The target is a probable molybdenum cofactor guanylyltransferase from Cytophagales, and the sequence shown may be one domain of it. Its site is a patch of loops and adjoining helices, addressed here by a 64-residue minibinder with three helices.

Target sequence: MSSIYGLVLAGGKSSRMGQDKGLIDFNGKPQREYIAGLLKKFCDEVYISCKKNSAIPVDLNPLEDRFELEGPMNGILSAFAMNDSVAWITVPVDMPYVDEATIEYLIAHRDITKDAVCFYDSDGENPEPLLAVWESKASPHLLEYYKNGGISCRNFLKQNDILLLKSPDERIHKNINTPEDLRAFQNRNDRK

Starting binder: MELEDMTLEELIKRFKEKTKELKKKAGLGVKFNTLEDVKDYLKDMGFHTPEDQKEGLIELIRRQ

Backbone model:
Amino acid sequence: MSSIYGLVLAGGKSSRMGQDKGLIDFNGKPQREYIAGLLKKFCDEVYISCKKNSAIPVDLNPLEDRFELEGPMNGILSAFAMNDSVAWITVPVDMPYVDEATIEYLIAHRDITKDAVCFYDSDGENPEPLLAVWESKASPHLLEYYKNGGISCRNFLKQNDILLLKSPDERIHKNINTPEDLRAFQNRNDRK
Amino acid sequence: MELEDMTLEELIKRFKEKTKELKKKAGLGVKFNTLEDVKDYLKDMGFHTPEDQKEGLIELIRRQ
Repeated sequence: MSSIYGLVLAGGKSSRMGQDKGLIDFNGKPQREYIAGLLKKFCDEVYISCKKNSAIPVDLNPLEDRFELEGPMNGILSAFAMNDSVAWITVPVDMPYVDEATIEYLIAHRDITKDAVCFYDSDGENPEPLLAVWESKASPHLLEYYKNGGISCRNFLKQNDILLLKSPDERIHKNINTPEDLRAFQNRNDRK
Repeated sequence: MELEDMTLEELIKRFKEKTKELKKKAGLGVKFNTLEDVKDYLKDMGFHTPEDQKEGLIELIRRQ
């Protein structure tokens, strides 16, 4: 019986958005808090990945980067450095269509014999790397990959034993990177 | 030549060479075996379109 923890991958500043994507209000509150709230429904503990010396309130459970690399893999390595005996479900803040059903679907399809479960990305061939469940057995594999000079979650997943799922909702692949993307999301018609 | 005048492919090659030089110099290895490995990293970083990737690469190269 493996516990599952949640990790919000709070993106850095977007030059075209002019602000921290984790603080943008996509769904009625700052996105990092929205995602954390979704994860709390399924996870024993939930953390927000951040760089050292970030001003994230303690009650949001910041988990600071512990490695020397630029990118979200630092957050995942740092999560495993804190606890490598649990699975970690990761969710990036720039996928605002990800909802409770998405998270429930990923958890329901866990395979503890694999390093991770994730969706195919929109190309239908390669993994969507930051929206995934990372099983505890992936920890030593990811650390070895890092020690050999690897820094890309996507690249890691392409080389390792993972379960790839076809997403039941194609909208989850939509990233928000520009003010136009944000406006389109705010005006969406997915509620009758 | 200004980085802004370079194609995406030229920027990818430039960045890959820059990380190779840093590995030789510092003993720390960010290692990209192929150009596709660089594209994988850029997608991790949130640079999904070719335009985003050009902007991201310019920023990353300038940090060096």

The site includes target residues Y145 to Q159, E70 to P72, and R16. Every structure and change in binding described here is computed rather than measured. Each step edits the parent sequence, meaning the best design so far, and is compared with it. Edits always refer to the binder.

## Step 1: M45K

Binder M45, in helix 2, rests against target E70 and G71. How does M45K affect complex formation?

Complex formation is predicted to be strongly disfavoured, and the edit is dropped. No reliable pose emerges. Although E70 is acidic, this spot may need methionine's nonpolar packing more than an opposite charge.

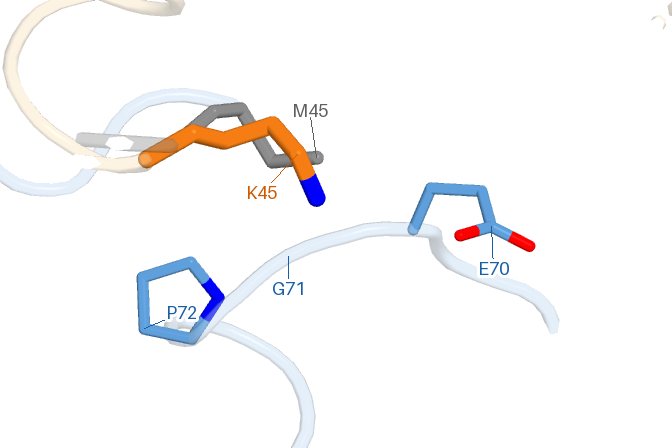
M45K is shown with target E70, G71 and P72, the old side chain in gray, the new in orange and the target residues in blue. In every panel, a dashed line is a polar contact in that particular model; the text follows the consensus of the predictions, so the two can differ.

## Step 2: K23L

Suppose binder K23, in helix 1 and without lasting target contact, becomes leucine. What happens to binding?

It is expected to improve, and K23L enters the parent sequence. L23 lies against target G149, and binder D40 gains a backbone hydrogen bond with target S152. Binder V30 leaves target I151, and binder K31 loses its backbone bond to G149. The new contacts plausibly outweigh these losses.

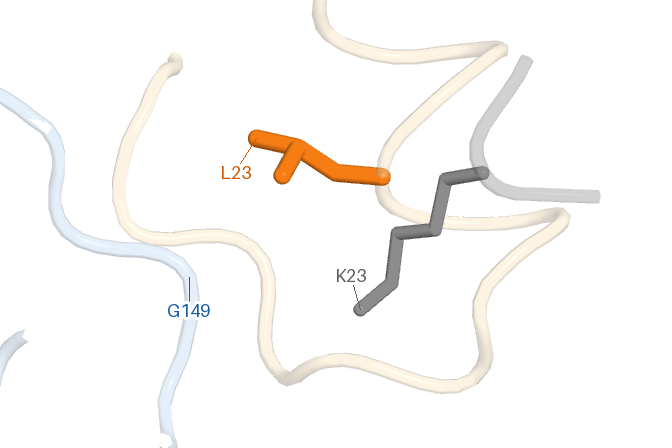
K23L is shown beside target G149.

## Step 3: D44Y

Binder D44, in helix 2, touches target P72, S152 and C153 and hydrogen-bonds to the backbone of C153 and R154. Which way does binding move with D44Y?

Sharply downward, the prediction says, so D44 stays. The variant finds no dependable pose. A small carboxylate suits the exposed backbone NH groups at the start of a target helix, a role bulky tyrosine probably cannot fill.

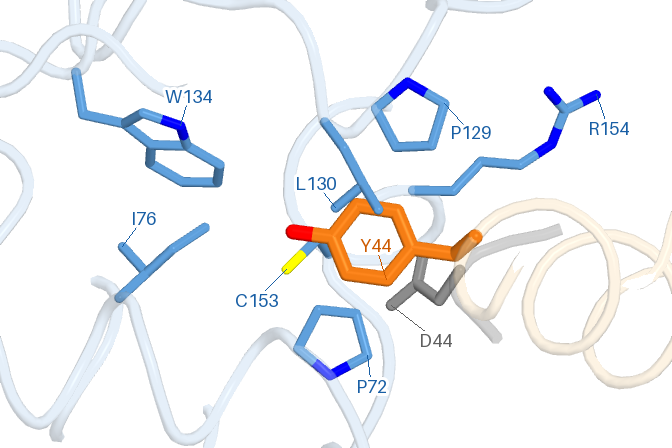
D44Y is overlaid on the earlier pose, among target P72, P129, L130, C153 and R154.

## Step 4: D37N

Binder D37, in helix 2, hydrogen-bonds to target N155. What would you expect D37N to do to binding strength?

It is predicted to strengthen binding, and is carried forward. N37 hydrogen-bonds to target Y145 and the backbone of G149 and I151, while touching N155. The pose shifts, and binder F32 trades target I151 for Y145 and N148. A neutral amide probably suits these backbone carbonyls better than a negative charge.

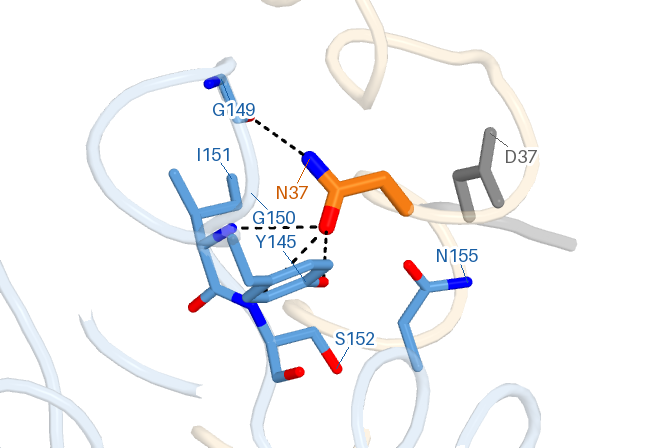
D37N is shown with target Y145, G149, I151 and N155.

## Step 5: K31Q, D52V, L60Y, R63K

Binder loop residue K31 shares a backbone hydrogen bond with target N148. In helix 3, D52 forms a salt bridge with target R16, L60 touches target E70, and R63 pairs with E70's charge. How do K31Q, D52V, L60Y and R63K together affect complex formation?

It is predicted to be disfavoured, and none is kept. Q31 retains the backbone bond, and Y60 and K63 still meet E70, but V52 only grazes R16 and K63 nears the positive target K51. The lost salt bridge or this repulsion may be responsible, though no edit is isolated.

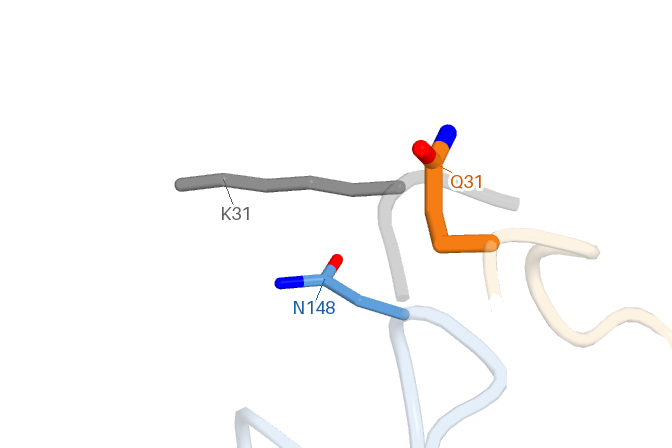
K31Q is shown beside target N148.

## Step 6: N33P

Suppose binder N33, a loop residue that just brushes target N148 and G149, becomes proline. What happens to binding?

It is expected to weaken, so N33 remains. P33 does settle against G149, but its rigid ring may restrict the loop unfavourably.

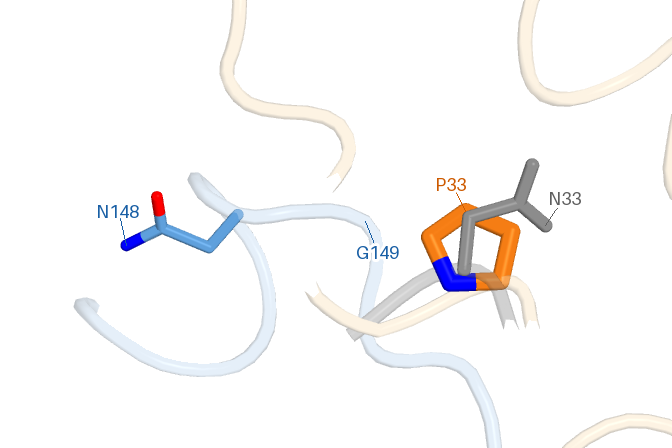
N33P is shown with target N148 and G149.

## Step 7: K43D

Binder K43, in helix 2, lies alongside target R154. In which direction does K43D take binding?

Steeply downward in the prediction, and the parent sequence stands. D43 forms a salt bridge with R154, and binder Y41 and H48 gain contacts with target L69 and N175, respectively. These apparent gains do not explain the result.

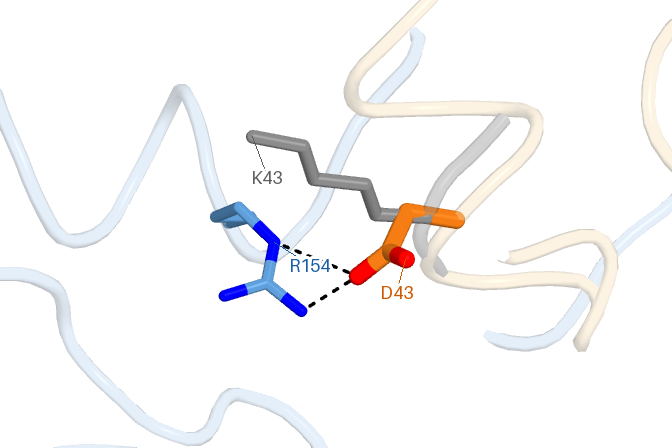
K43D is shown beside target R154.

## Step 8: F32T

Binder loop residue F32 nestles against target Y145, N148 and Q159, with a backbone hydrogen bond to N148. What would you expect F32T to do to binding strength?

It is predicted to weaken binding and is discarded. T32 holds no lasting target contact, probably because it is too short to cover the surface the aromatic ring reaches.

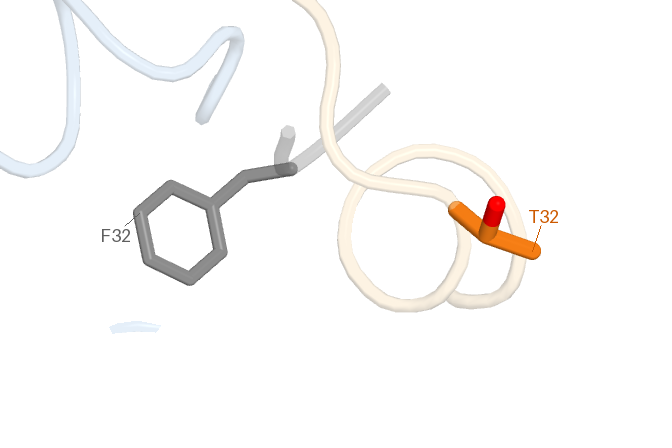
F32T is shown with the old binder overlaid on the new pose and no target residue near enough to draw.

## Step 9: G29Q, N33T, D40N, D44K

In the binder's loop, G29 bonds backbone to backbone with target K147 and G149, and N33 skims target N148 and G149. Binder D40 engages target R154, N155 and K158, while binder D44 bonds to target S152, C153 and R154. How do G29Q, N33T, D40N and D44K affect complex formation?

It is predicted to be heavily disfavoured, and the set is dropped. No trustworthy pose is found. Reversing D44's charge beside R154 is a plausible cause, but the other edits may contribute.

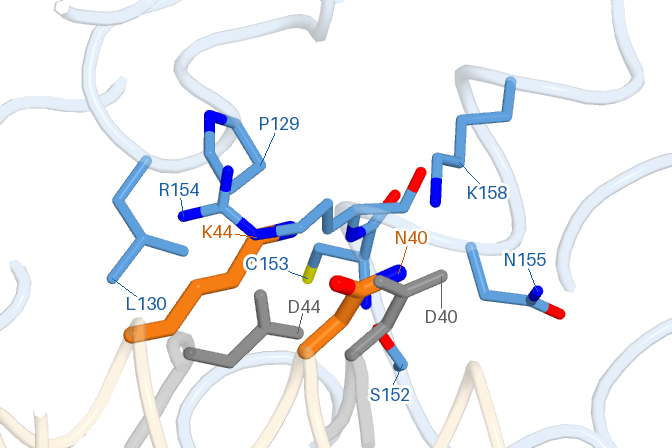
D44K and D40N are overlaid on the earlier pose, near target S152, C153, R154, N155 and K158.

## Step 10: D44V

Binder D44 hydrogen-bonds to target S152 and the backbone of C153 and R154, and forms a salt bridge with R154. Suppose it becomes valine: what happens to binding?

It is expected to weaken greatly, so D44 stays. The variant has no convincing pose. Valine is compact but its side chain cannot hydrogen-bond, suggesting that small size alone is insufficient here.

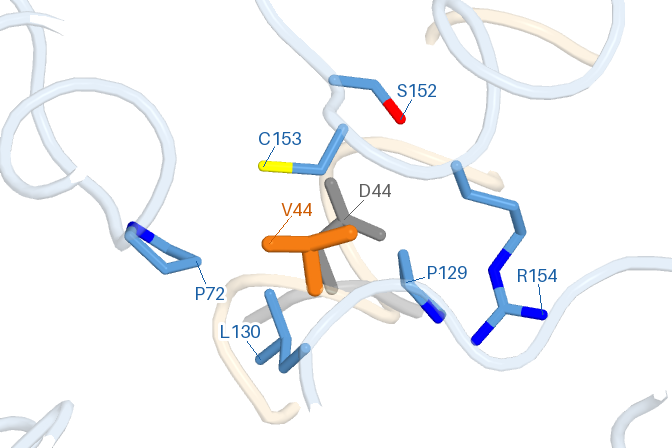
D44V is overlaid on the earlier pose, near target P72, S152, C153 and R154.

## Step 11: L28E

Binder loop residue L28 makes only glancing contact with target K147. Which way does binding move with L28E?

Downward: modelled binding deteriorates, and L28 is retained. E28 leans on K147 without forming a salt bridge, and backbone hydrogen bonds appear elsewhere, to target S152 and R16. The contacts leave the decline unexplained.

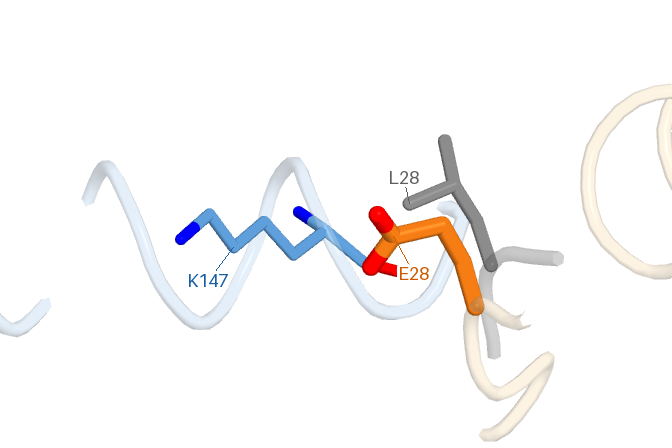
L28E is shown beside target K147.

## Step 12: F32D, Y41F, K43E, M45R

Binder F32 covers target Y145, N148 and Q159. In helix 2, Y41 touches target E70 and I151 and hydrogen-bonds to E70's backbone, K43 meets target R154, and M45 meets target E70 and G71. What would you expect from F32D, Y41F, K43E and M45R?

Binding is predicted to be much weaker, and all are discarded. D32 and R45 scarcely reach the target, F41 keeps its packing without the hydrogen bond, and E43 still touches R154. Charging two nonpolar contact positions probably hurts, though the effects cannot be separated.

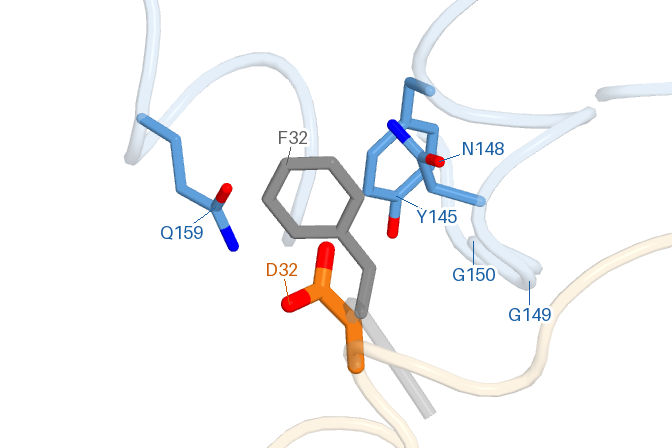
F32D is shown with target Y145, N148 and Q159.

## Step 13: L28M, K31L, F32P, N37F

Binder L28 grazes target K147, binder K31 and F32 bond to target N148's backbone, and binder N37 bonds to target Y145, G149 and I151. How do L28M, K31L, F32P and N37F affect complex formation?

It is predicted to be strongly disfavoured, leaving the parent sequence unchanged. M28 meets target Y146 and K147, and F37 meets target I151 and N155, but L31 hardly touches the target and P32 loses contact. The lost hydrogen bonds and F32 packing may together explain the decline.

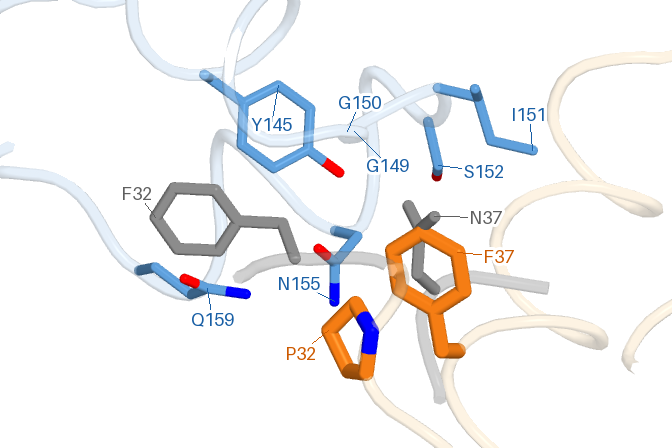
N37F and F32P are shown with target Y145, I151, N155 and Q159.

## Step 14: D40A

Binder D40, in helix 2, rests on target R154 and N155, hydrogen-bonds to N155 and forms a salt bridge with K158. Suppose it becomes alanine: what happens to binding?

Little change is expected, and the parent sequence keeps D40. A40 preserves the packing without the polar bonds, which perhaps only just repay the cost of shedding water.

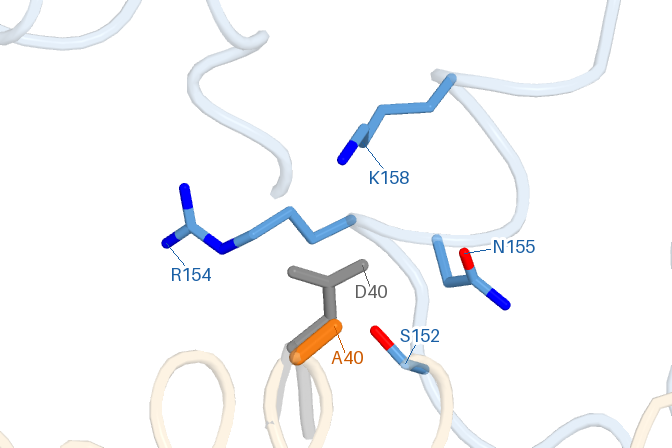
D40A is shown with target S152, R154, N155 and K158.

## Step 15: N37M, D52E, L60M, Q64N

Binder N37 hydrogen-bonds to target Y145, G149 and I151. Farther along the binder, D52 pairs with target R16, L60 touches target E70, and terminal Q64 has no lasting contact. Which way do N37M, D52E, L60M and Q64N take binding?

Upward: predicted binding improves, and all four join the parent sequence. M37 fits against target I151, S152 and N155, E52 keeps the salt bridge, M60 only brushes E70, and N64 stays free. Methionine's packing may compensate for the lost hydrogen bonds, but no single edit can be credited.

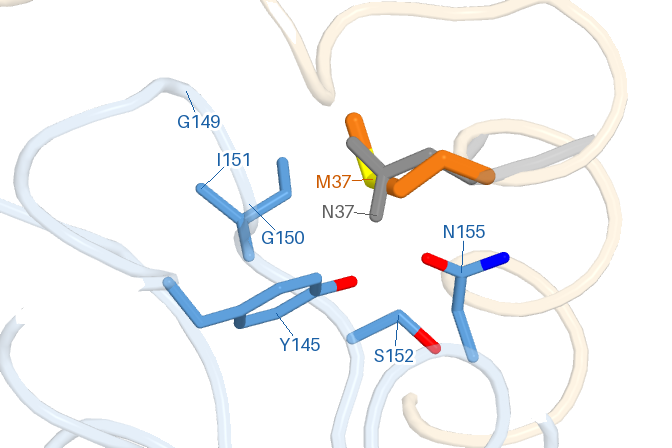
N37M is shown with target Y145, I151, S152 and N155.

## Step 16: D44V

In the new parent sequence, binder D44 still bonds to target S152, C153 and R154. What would you expect D44V to do to binding strength now?

It is again predicted to weaken binding greatly and is dropped. No reliable pose emerges, suggesting that the latest edits cannot replace aspartate's polar network.

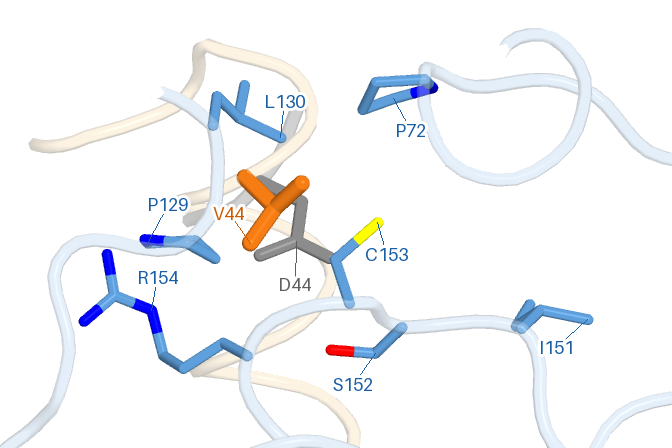
D44V is overlaid on the earlier pose, near target I151, S152, C153 and R154.

## Step 17: F32Q, N33P, T34S, M37D

In the binder's loop, F32 lies on target Y145, N148 and Q159, N33 brushes target N148 and G149, and T34 has no lasting contact. Binder M37 meets target I151, S152 and N155. How do F32Q, N33P, T34S and M37D affect complex formation?

It is predicted to be greatly disfavoured, and none is kept. Q32 and S34 hold no steady contact, P33 touches I151, and D37 hydrogen-bonds to N155. The loop loses backbone bonds to N148 and G149. Earlier steps suggest that removing the ring, adding proline and restoring the charge could each contribute.

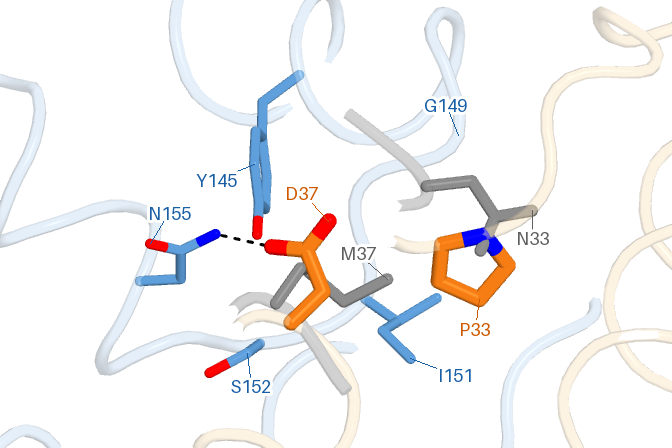
M37D and N33P are shown with target Y145, G149, I151 and N155.

## The resulting design

The best design comes from step 15 and carries K23L, D37M (by way of N37), D52E, L60M and Q64N. It is predicted to bind far better than the start, with a confidently modelled interface.

Final binder: MELEDMTLEELIKRFKEKTKELLKKAGLGVKFNTLEMVKDYLKDMGFHTPEEQKEGLIEMIRRN

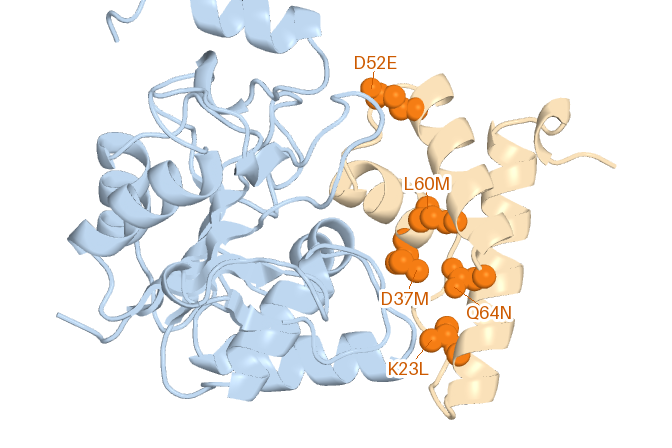
The whole final complex shows the target in pale blue and the binder in pale orange, with side chains changed from the start as orange spheres.

What does this target want from a binder? The predictions favour an interface centred on binder helix 2, with aspartate at 44 against target S152 to R154 and methionine at 45 against target E70 and G71. At binder position 37 they prefer neutral asparagine to aspartate, and methionine serves in the best combination. Leucine at 23 and aromatic F32 cover the target surface around Y145, N148 and G149, alongside the loop's backbone hydrogen bonds. Binder Y41 and the salt bridges from positions 52 and 63 persist, though none is tested alone, while position 40 tolerates alanine.

The predictions argue against replacing binder D44, shrinking F32, or placing lysine at 45, proline at 33, glutamate at 28 or aspartate at 43, even where a nearby target charge looks inviting.